Scientist: A lone tyrosine, on a loop beside the helices, marks this site on an antibiotic biosynthesis monooxygenase from Acetobacteraceae.

The target sequence is MRQTSQGVTIVASFYLKKDYLDVALPVVAACVRASCQEATNFSYTCRRDINNPLHFVFIEHWQSMEAIQEHEKQPHFLALKAMLERGSEGPLTVTFLKDITAPA

The starting nanobody is QLQLVESGGGLVQAGGSLRLSCTASGRTDSMGWFRQGPGKEREFVALIIVANGDWYYADSVKGRFTISRDNAKNTLYLQMNSLKSEDTAVYYCAALGLPGNYEEPYHYWGKGTRVTVSS

Numbering runs sequentially along each chain, without an antibody scheme. How do the two meet?

Colleague: All the structures and outcomes here are model predictions, and none is a measurement. The binder's Phe34, Phe44 and Leu47 lie against the target helix around Leu78. In its second binding loop, CDR2, Asp54 and Trp55 reach the target's Tyr20 and Arg86, while its CDR3 meets the target around Arg33 and His76.

Scientist: With that as the parent sequence, what does L47F/W55P/L96D do?

Colleague: This mutant is a far poorer predicted binder, with no reliable pose. In the parent, Leu47 touches the target's Leu78 and Ala79, Trp55 makes a backbone hydrogen bond to Arg86, and Leu96 rests on His76. Proline constrains the backbone and aspartate replaces a nonpolar contact with a charge, but the effects cannot be separated here.

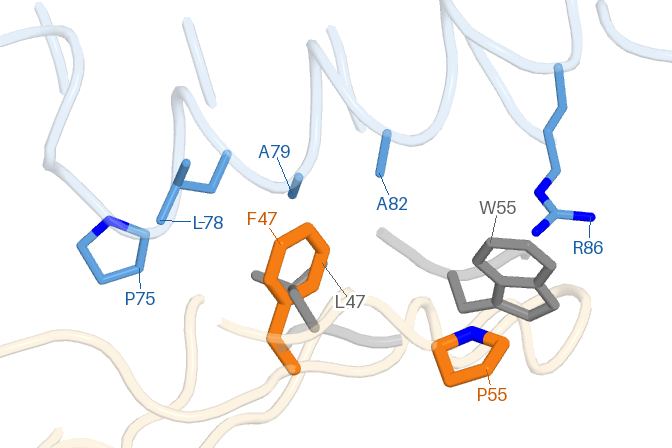
L47F and W55P near the target's Leu78, Ala79 and Arg86, with old side chains gray, new ones orange and target residues blue. Only one of the repeated predictions is pictured each time, with dashes for its possible hydrogen bonds; the text goes by what most predictions agree on, which may be fewer bonds.

Scientist: What about S30G/P99L/Y102F?

Colleague: It is much less likely to bind, by the model. The parent's Ser30 and Pro99 only graze the target, while Tyr102 leans on the target's Arg33. The mutant has no dependable placement, so altered loop flexibility and the missing hydroxyls are only possible causes.

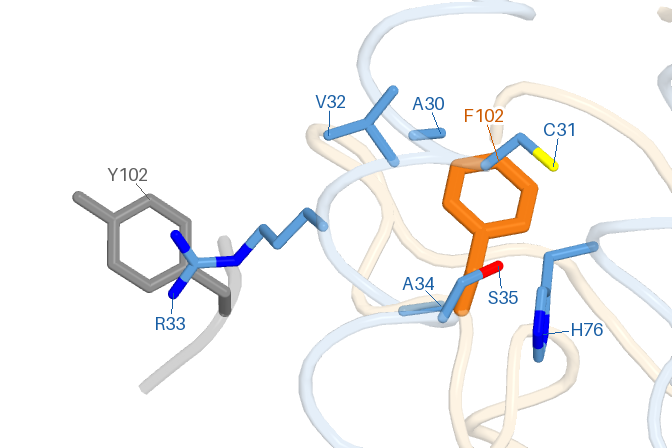
Y102F near the target's Arg33, Ala34 and His76.

Scientist: And W55T/P105D/H107F?

Colleague: The combination is computed to be strongly unfavorable, and its pose is uncertain. Pro105 has no steady partner in the parent, but Trp55 holds the target's Arg86, and His107 touches Gln74 and Pro75 and hydrogen-bonds to His76. Disturbing both patches together may be too much.

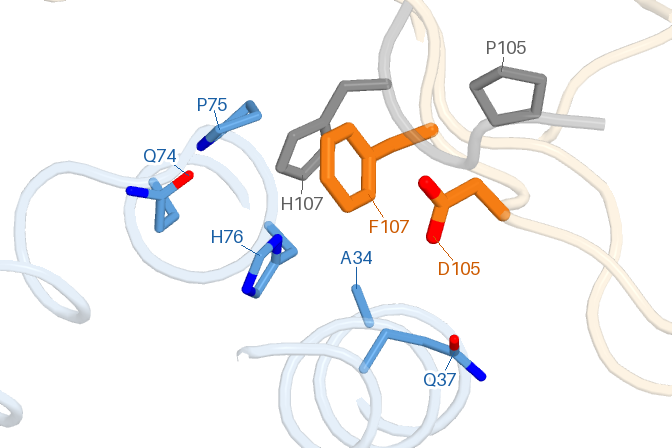
H107F and P105D with the target's Gln37, Gln74, Pro75 and His76.

Scientist: How does D29Y, in CDR1, fare?

Colleague: It is predicted to impair binding severely in this parent. Asp29 has no lasting contact with the target, and the tyrosine mutant cannot be placed reliably, so the contacts offer no explanation.

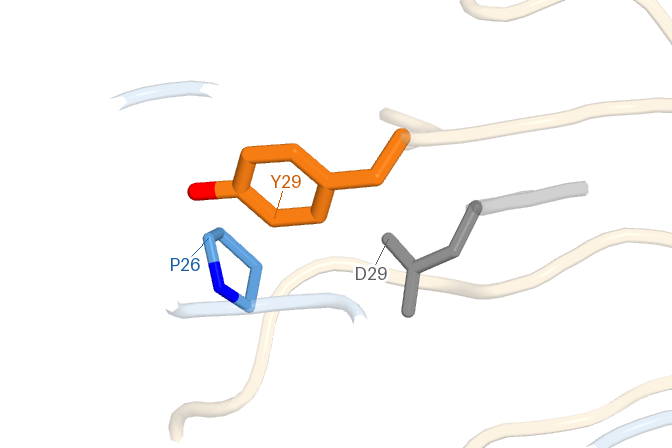
D29Y beside the target's Pro26.

Scientist: What happens with L47M/D54A/Y56F?

Colleague: The modelled interface deteriorates sharply, leaving no clear pose. Alanine cannot keep Asp54's hydrogen bond to the target's Tyr20, and the other substitutions alter two side chains resting on the target's Leu78. Any of these could contribute.

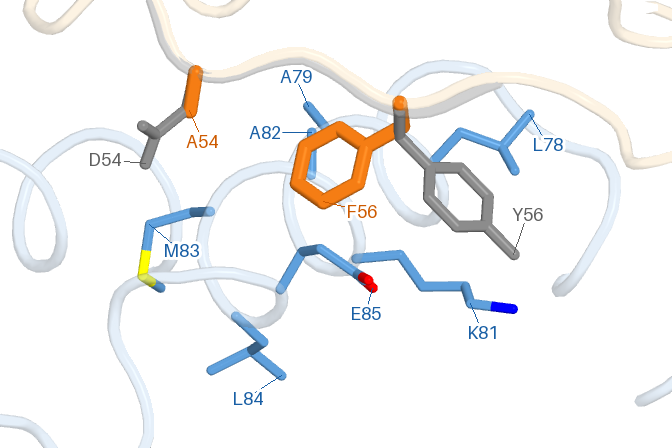
Y56F and D54A with the target's Leu78, Lys81, Ala82 and Glu85.

Scientist: And W55D alone?

Colleague: That is a much poorer predicted binder, again without a trustworthy pose. Aspartate might seem a natural partner for the target's Arg86, but Trp55 lies against that arginine as well as bonding to it through the backbone. A charge apparently cannot replace the broad ring.

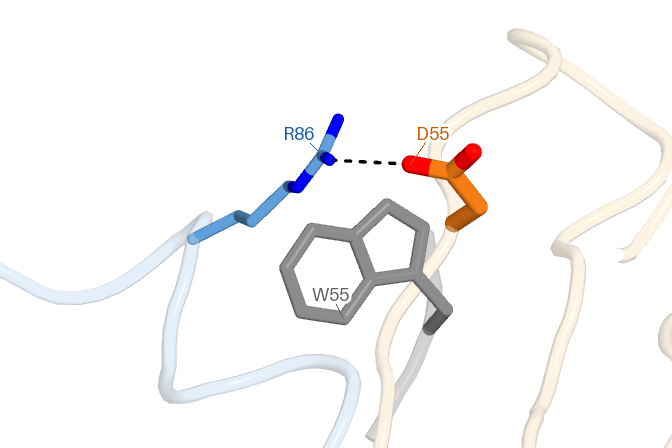
W55D beside the target's Arg86.

Scientist: What does Y56N do next door?

Colleague: It is predicted to improve binding, and this mutant becomes the parent sequence. Tyr56 spreads across the target's Leu78, Lys81 and Ala82, whereas Asn56 touches just Ala82. A smaller polar side chain may fit more comfortably against this helix, even though it covers less.

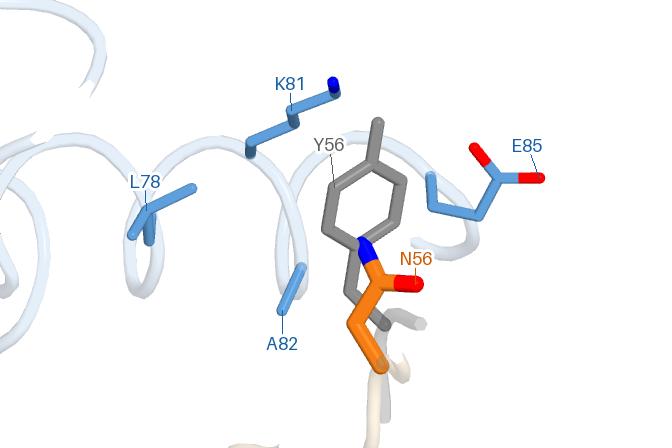
Y56N with the target's Leu78, Lys81, Ala82 and Glu85.

Scientist: How does W55I compare with that parent?

Colleague: By the model, it is far less likely to bind, and no pose stands out. Isoleucine is hydrophobic but lacks the flat ring that Trp55 lays on the target's Arg86, which suggests that hydrophobicity alone is insufficient.

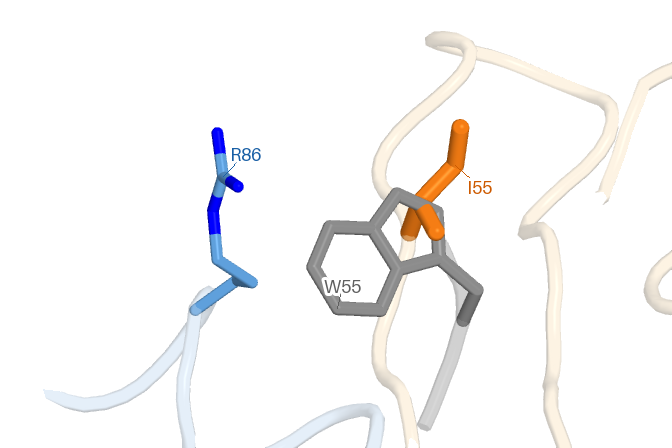
W55I next to the target's Arg86.

Scientist: And N56W?

Colleague: The substitution is computed to be highly unfavorable. Asn56's contact with the target's Ala82 gives way to a complex that cannot be placed with confidence. Since asparagine also outranks tyrosine, a large ring probably suits this position poorly.

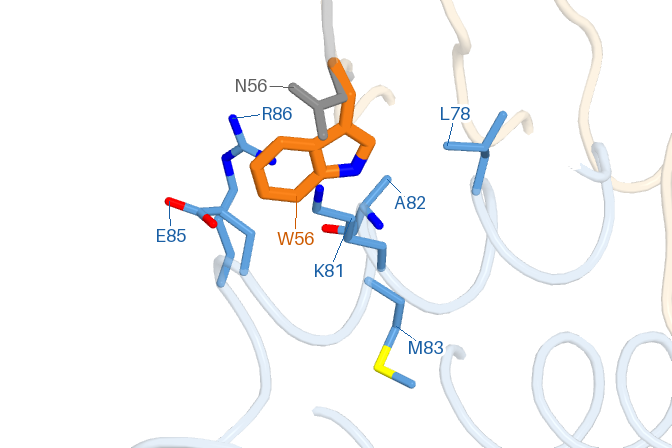
N56W with the target's Lys81, Ala82, Glu85 and Arg86.

Scientist: What about L47F by itself?

Colleague: It is predicted to impair binding greatly, with no settled pose. Leu47, at the base of CDR2, fits against the target's Leu78 and Ala79, and a wider, rigid ring may crowd that helix.

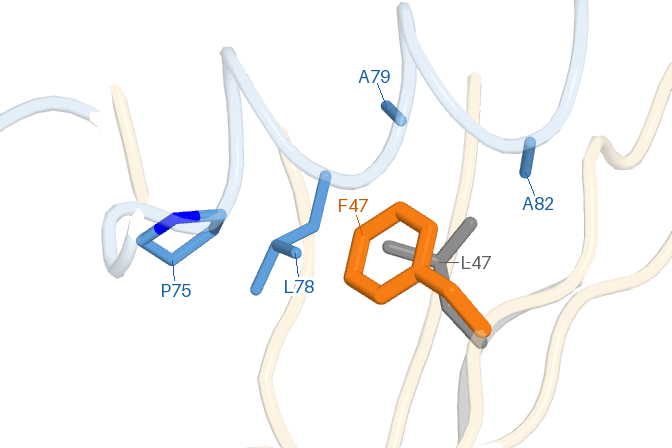
L47F facing the target's Pro75, Leu78, Ala79 and Ala82.

Scientist: How does S30Y/I49V/Y102S come out?

Colleague: It is a far poorer predicted binder whose position on the target is unclear. It adds bulk where Ser30 brushes the target's Ala79, trims Ile49 where it meets Val27 and Ala82, and removes the ring that rests on Arg33. No one substitution can take the blame.

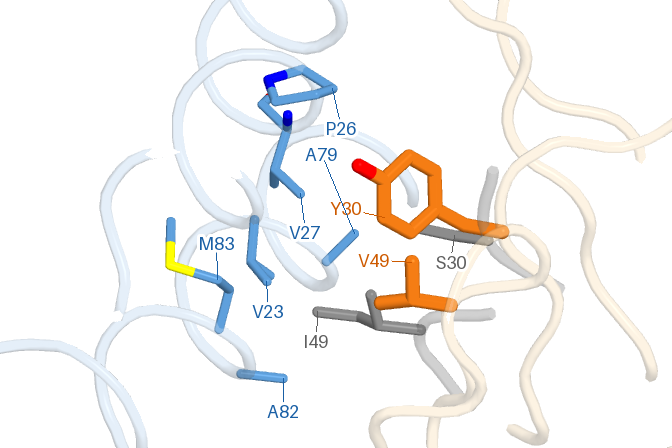
I49V and S30Y with the target's Val27, Ala79 and Ala82.

Scientist: And I49Y?

Colleague: Predicted binding is essentially unchanged, so the parent sequence stays. Tyr49 trades the target's Val27 and Ala82 for Tyr20, Val23 and Met83, and the pose shifts. The binder's Ala51 gains the target's Asp22, while its Phe44 and Leu47 lose Leu78, so gains and losses may cancel.

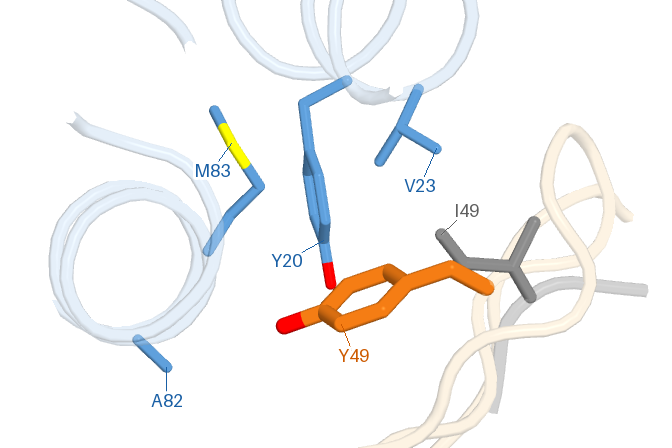
I49Y among the target's Tyr20, Val23, Ala82 and Met83.

Scientist: What does L47K/D54T/L98I give?

Colleague: This mutant is less likely to bind, by the model, and it takes a different pose. Lys47 leaves the target's Leu78 and Ala79 to hydrogen-bond with the backbone of Cys36, Glu38 and Asn41. Thr54 lacks the bond to the target's Tyr20, and Ile98 only skims Arg33. A charge may be unwelcome on the original nonpolar patch, though lysine is not tested alone.

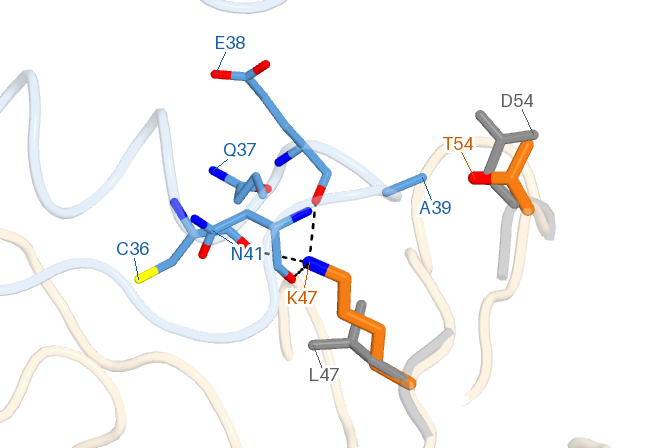
L47K and D54T with the target's Cys36, Glu38, Ala39 and Asn41.

Scientist: And W55T on its own?

Colleague: The modelled interface deteriorates badly. Thr55 loses both the packing and the backbone bond to the target's Arg86, and merely brushes Ala82 and Glu85. The binder's Pro99 picks up the target's Pro26, but Asp54 loses its hydrogen bond to Tyr20, suggesting that tryptophan helps position this stretch of CDR2.

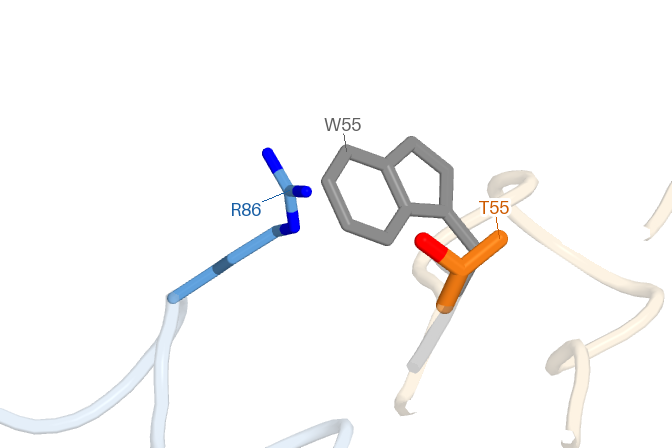
W55T near the target's Arg86.

Scientist: What about W55T/Y102F/Y106P?

Colleague: It is computed to be very unfavorable, with no credible pose. The parent's Tyr106 hydrogen-bonds to the target's Arg33 and touches Ala34 and Gln37, which proline is unlikely to reproduce. However, W55T alone already causes a large predicted loss.

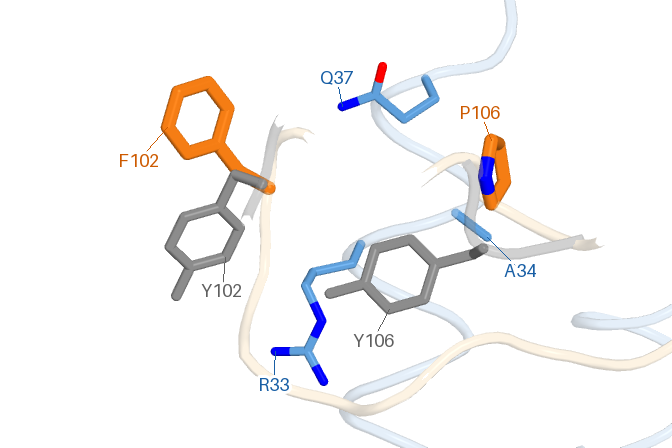
Y106P and Y102F beside the target's Arg33, Ala34 and Gln37.

Scientist: And I49W/Y102W/Y106E?

Colleague: This is a better predicted binder, and it becomes the parent sequence. Trp49 gives up the target's Val27 but spans Tyr20, Val23, Ala82, Met83 and Arg86. Glu106 replaces tyrosine's hydrogen bond to the target's Arg33 with a salt bridge, while Trp102 leaves that arginine and has no steady partner.

The pose shifts too. The binder's Phe44 moves from the target's Leu78 to Ala82, Leu47 also loses Leu78, and Trp55 no longer packs against Arg86. The broad ring at 49 and the new charge pair are both plausible contributors, but neither is isolated.

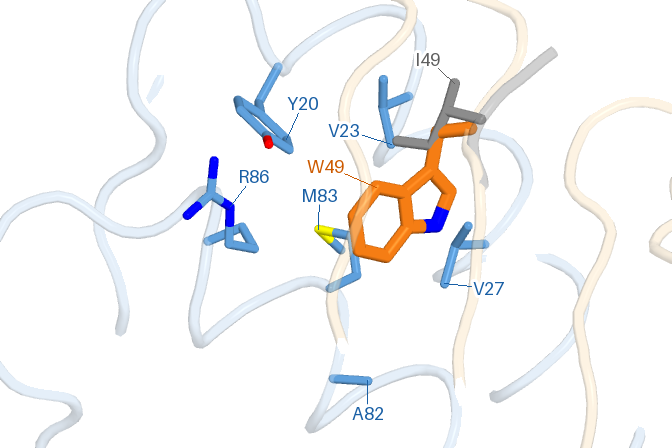
I49W among the target's Tyr20, Val23, Ala82, Met83 and Arg86.

Scientist: What does H107F do in that parent?

Colleague: It is computed to be about neutral, so His107 stays. Both rings lie against the target's Ala30 and His76, and phenylalanine's added contact with Ala79 brings no evident benefit.

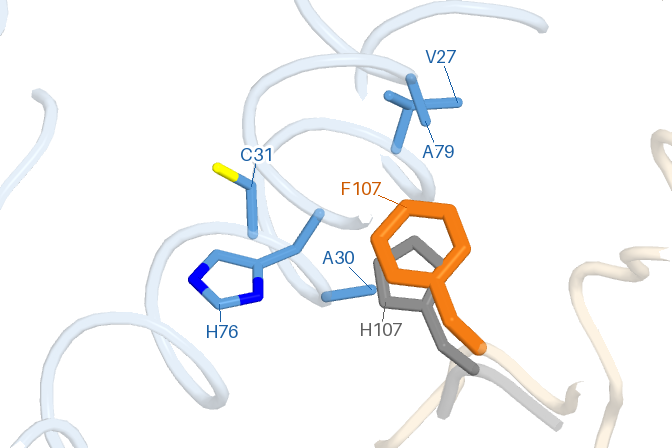
H107F with the target's Ala30, His76 and Ala79.

Scientist: And D29Y in this background?

Colleague: The modelled interface improves, and the substitution is kept. Asp29 only grazes the target's Pro26, whereas Tyr29 rests against it, as aromatic rings often do with proline. The same substitution is strongly unfavorable in the starting sequence, so the intervening changes may have brought CDR1 within useful reach.

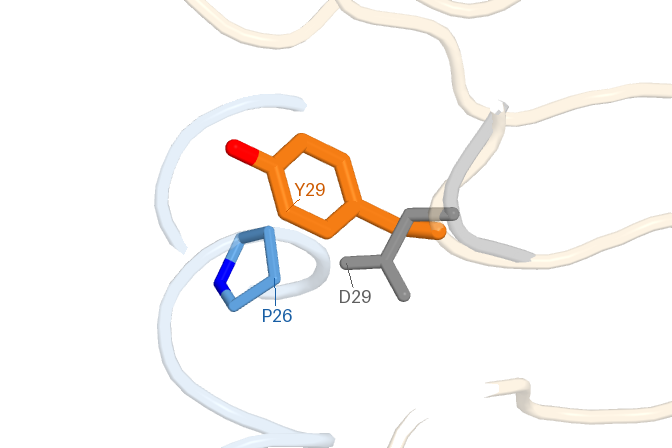
D29Y next to the target's Pro26.

Scientist: Which sequence ranks highest overall?

Colleague: The one carrying D29Y/I49W/Y56N/Y102W/Y106E, a far better predicted binder than the start, with a confidently modelled interface.

Its sequence is QLQLVESGGGLVQAGGSLRLSCTASGRTYSMGWFRQGPGKEREFVALIWVANGDWNYADSVKGRFTISRDNAKNTLYLQMNSLKSEDTAVYYCAALGLPGNWEEPEHYWGKGTRVTVSS

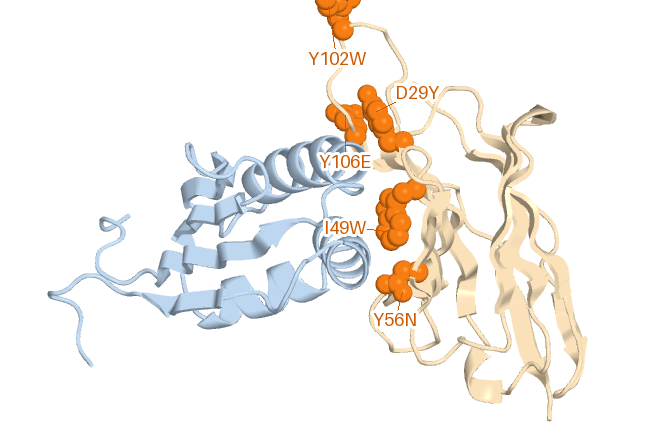
The whole final complex, with the target pale blue, the binder pale orange and side chains that differ from the start as orange spheres.

Scientist: So what does this target want from a binder?

Colleague: The predictions favor nonpolar packing on its helices, with acidic partners for its basic residues. In the best combination, the binder's Trp49 spans the target's Val23, Ala82 and Met83, Tyr29 covers Pro26, and Phe34, Phe44 and Leu47 line the helix from Pro75 to Ala82. The binder's Glu41 pairs with the target's Lys73, Glu104 and Glu106 with Arg33, and Asp54 with Arg86 while also hydrogen-bonding to Tyr20.

They also favor tryptophan at binder position 55 and a small polar residue at 56, where asparagine ends up hydrogen-bonded to the target's Glu85 and the backbone of Ala82. Either histidine or phenylalanine serves at 107. They argue against replacing Trp55, putting a large ring at 47 or 56, or adding Tyr29 without the other retained substitutions.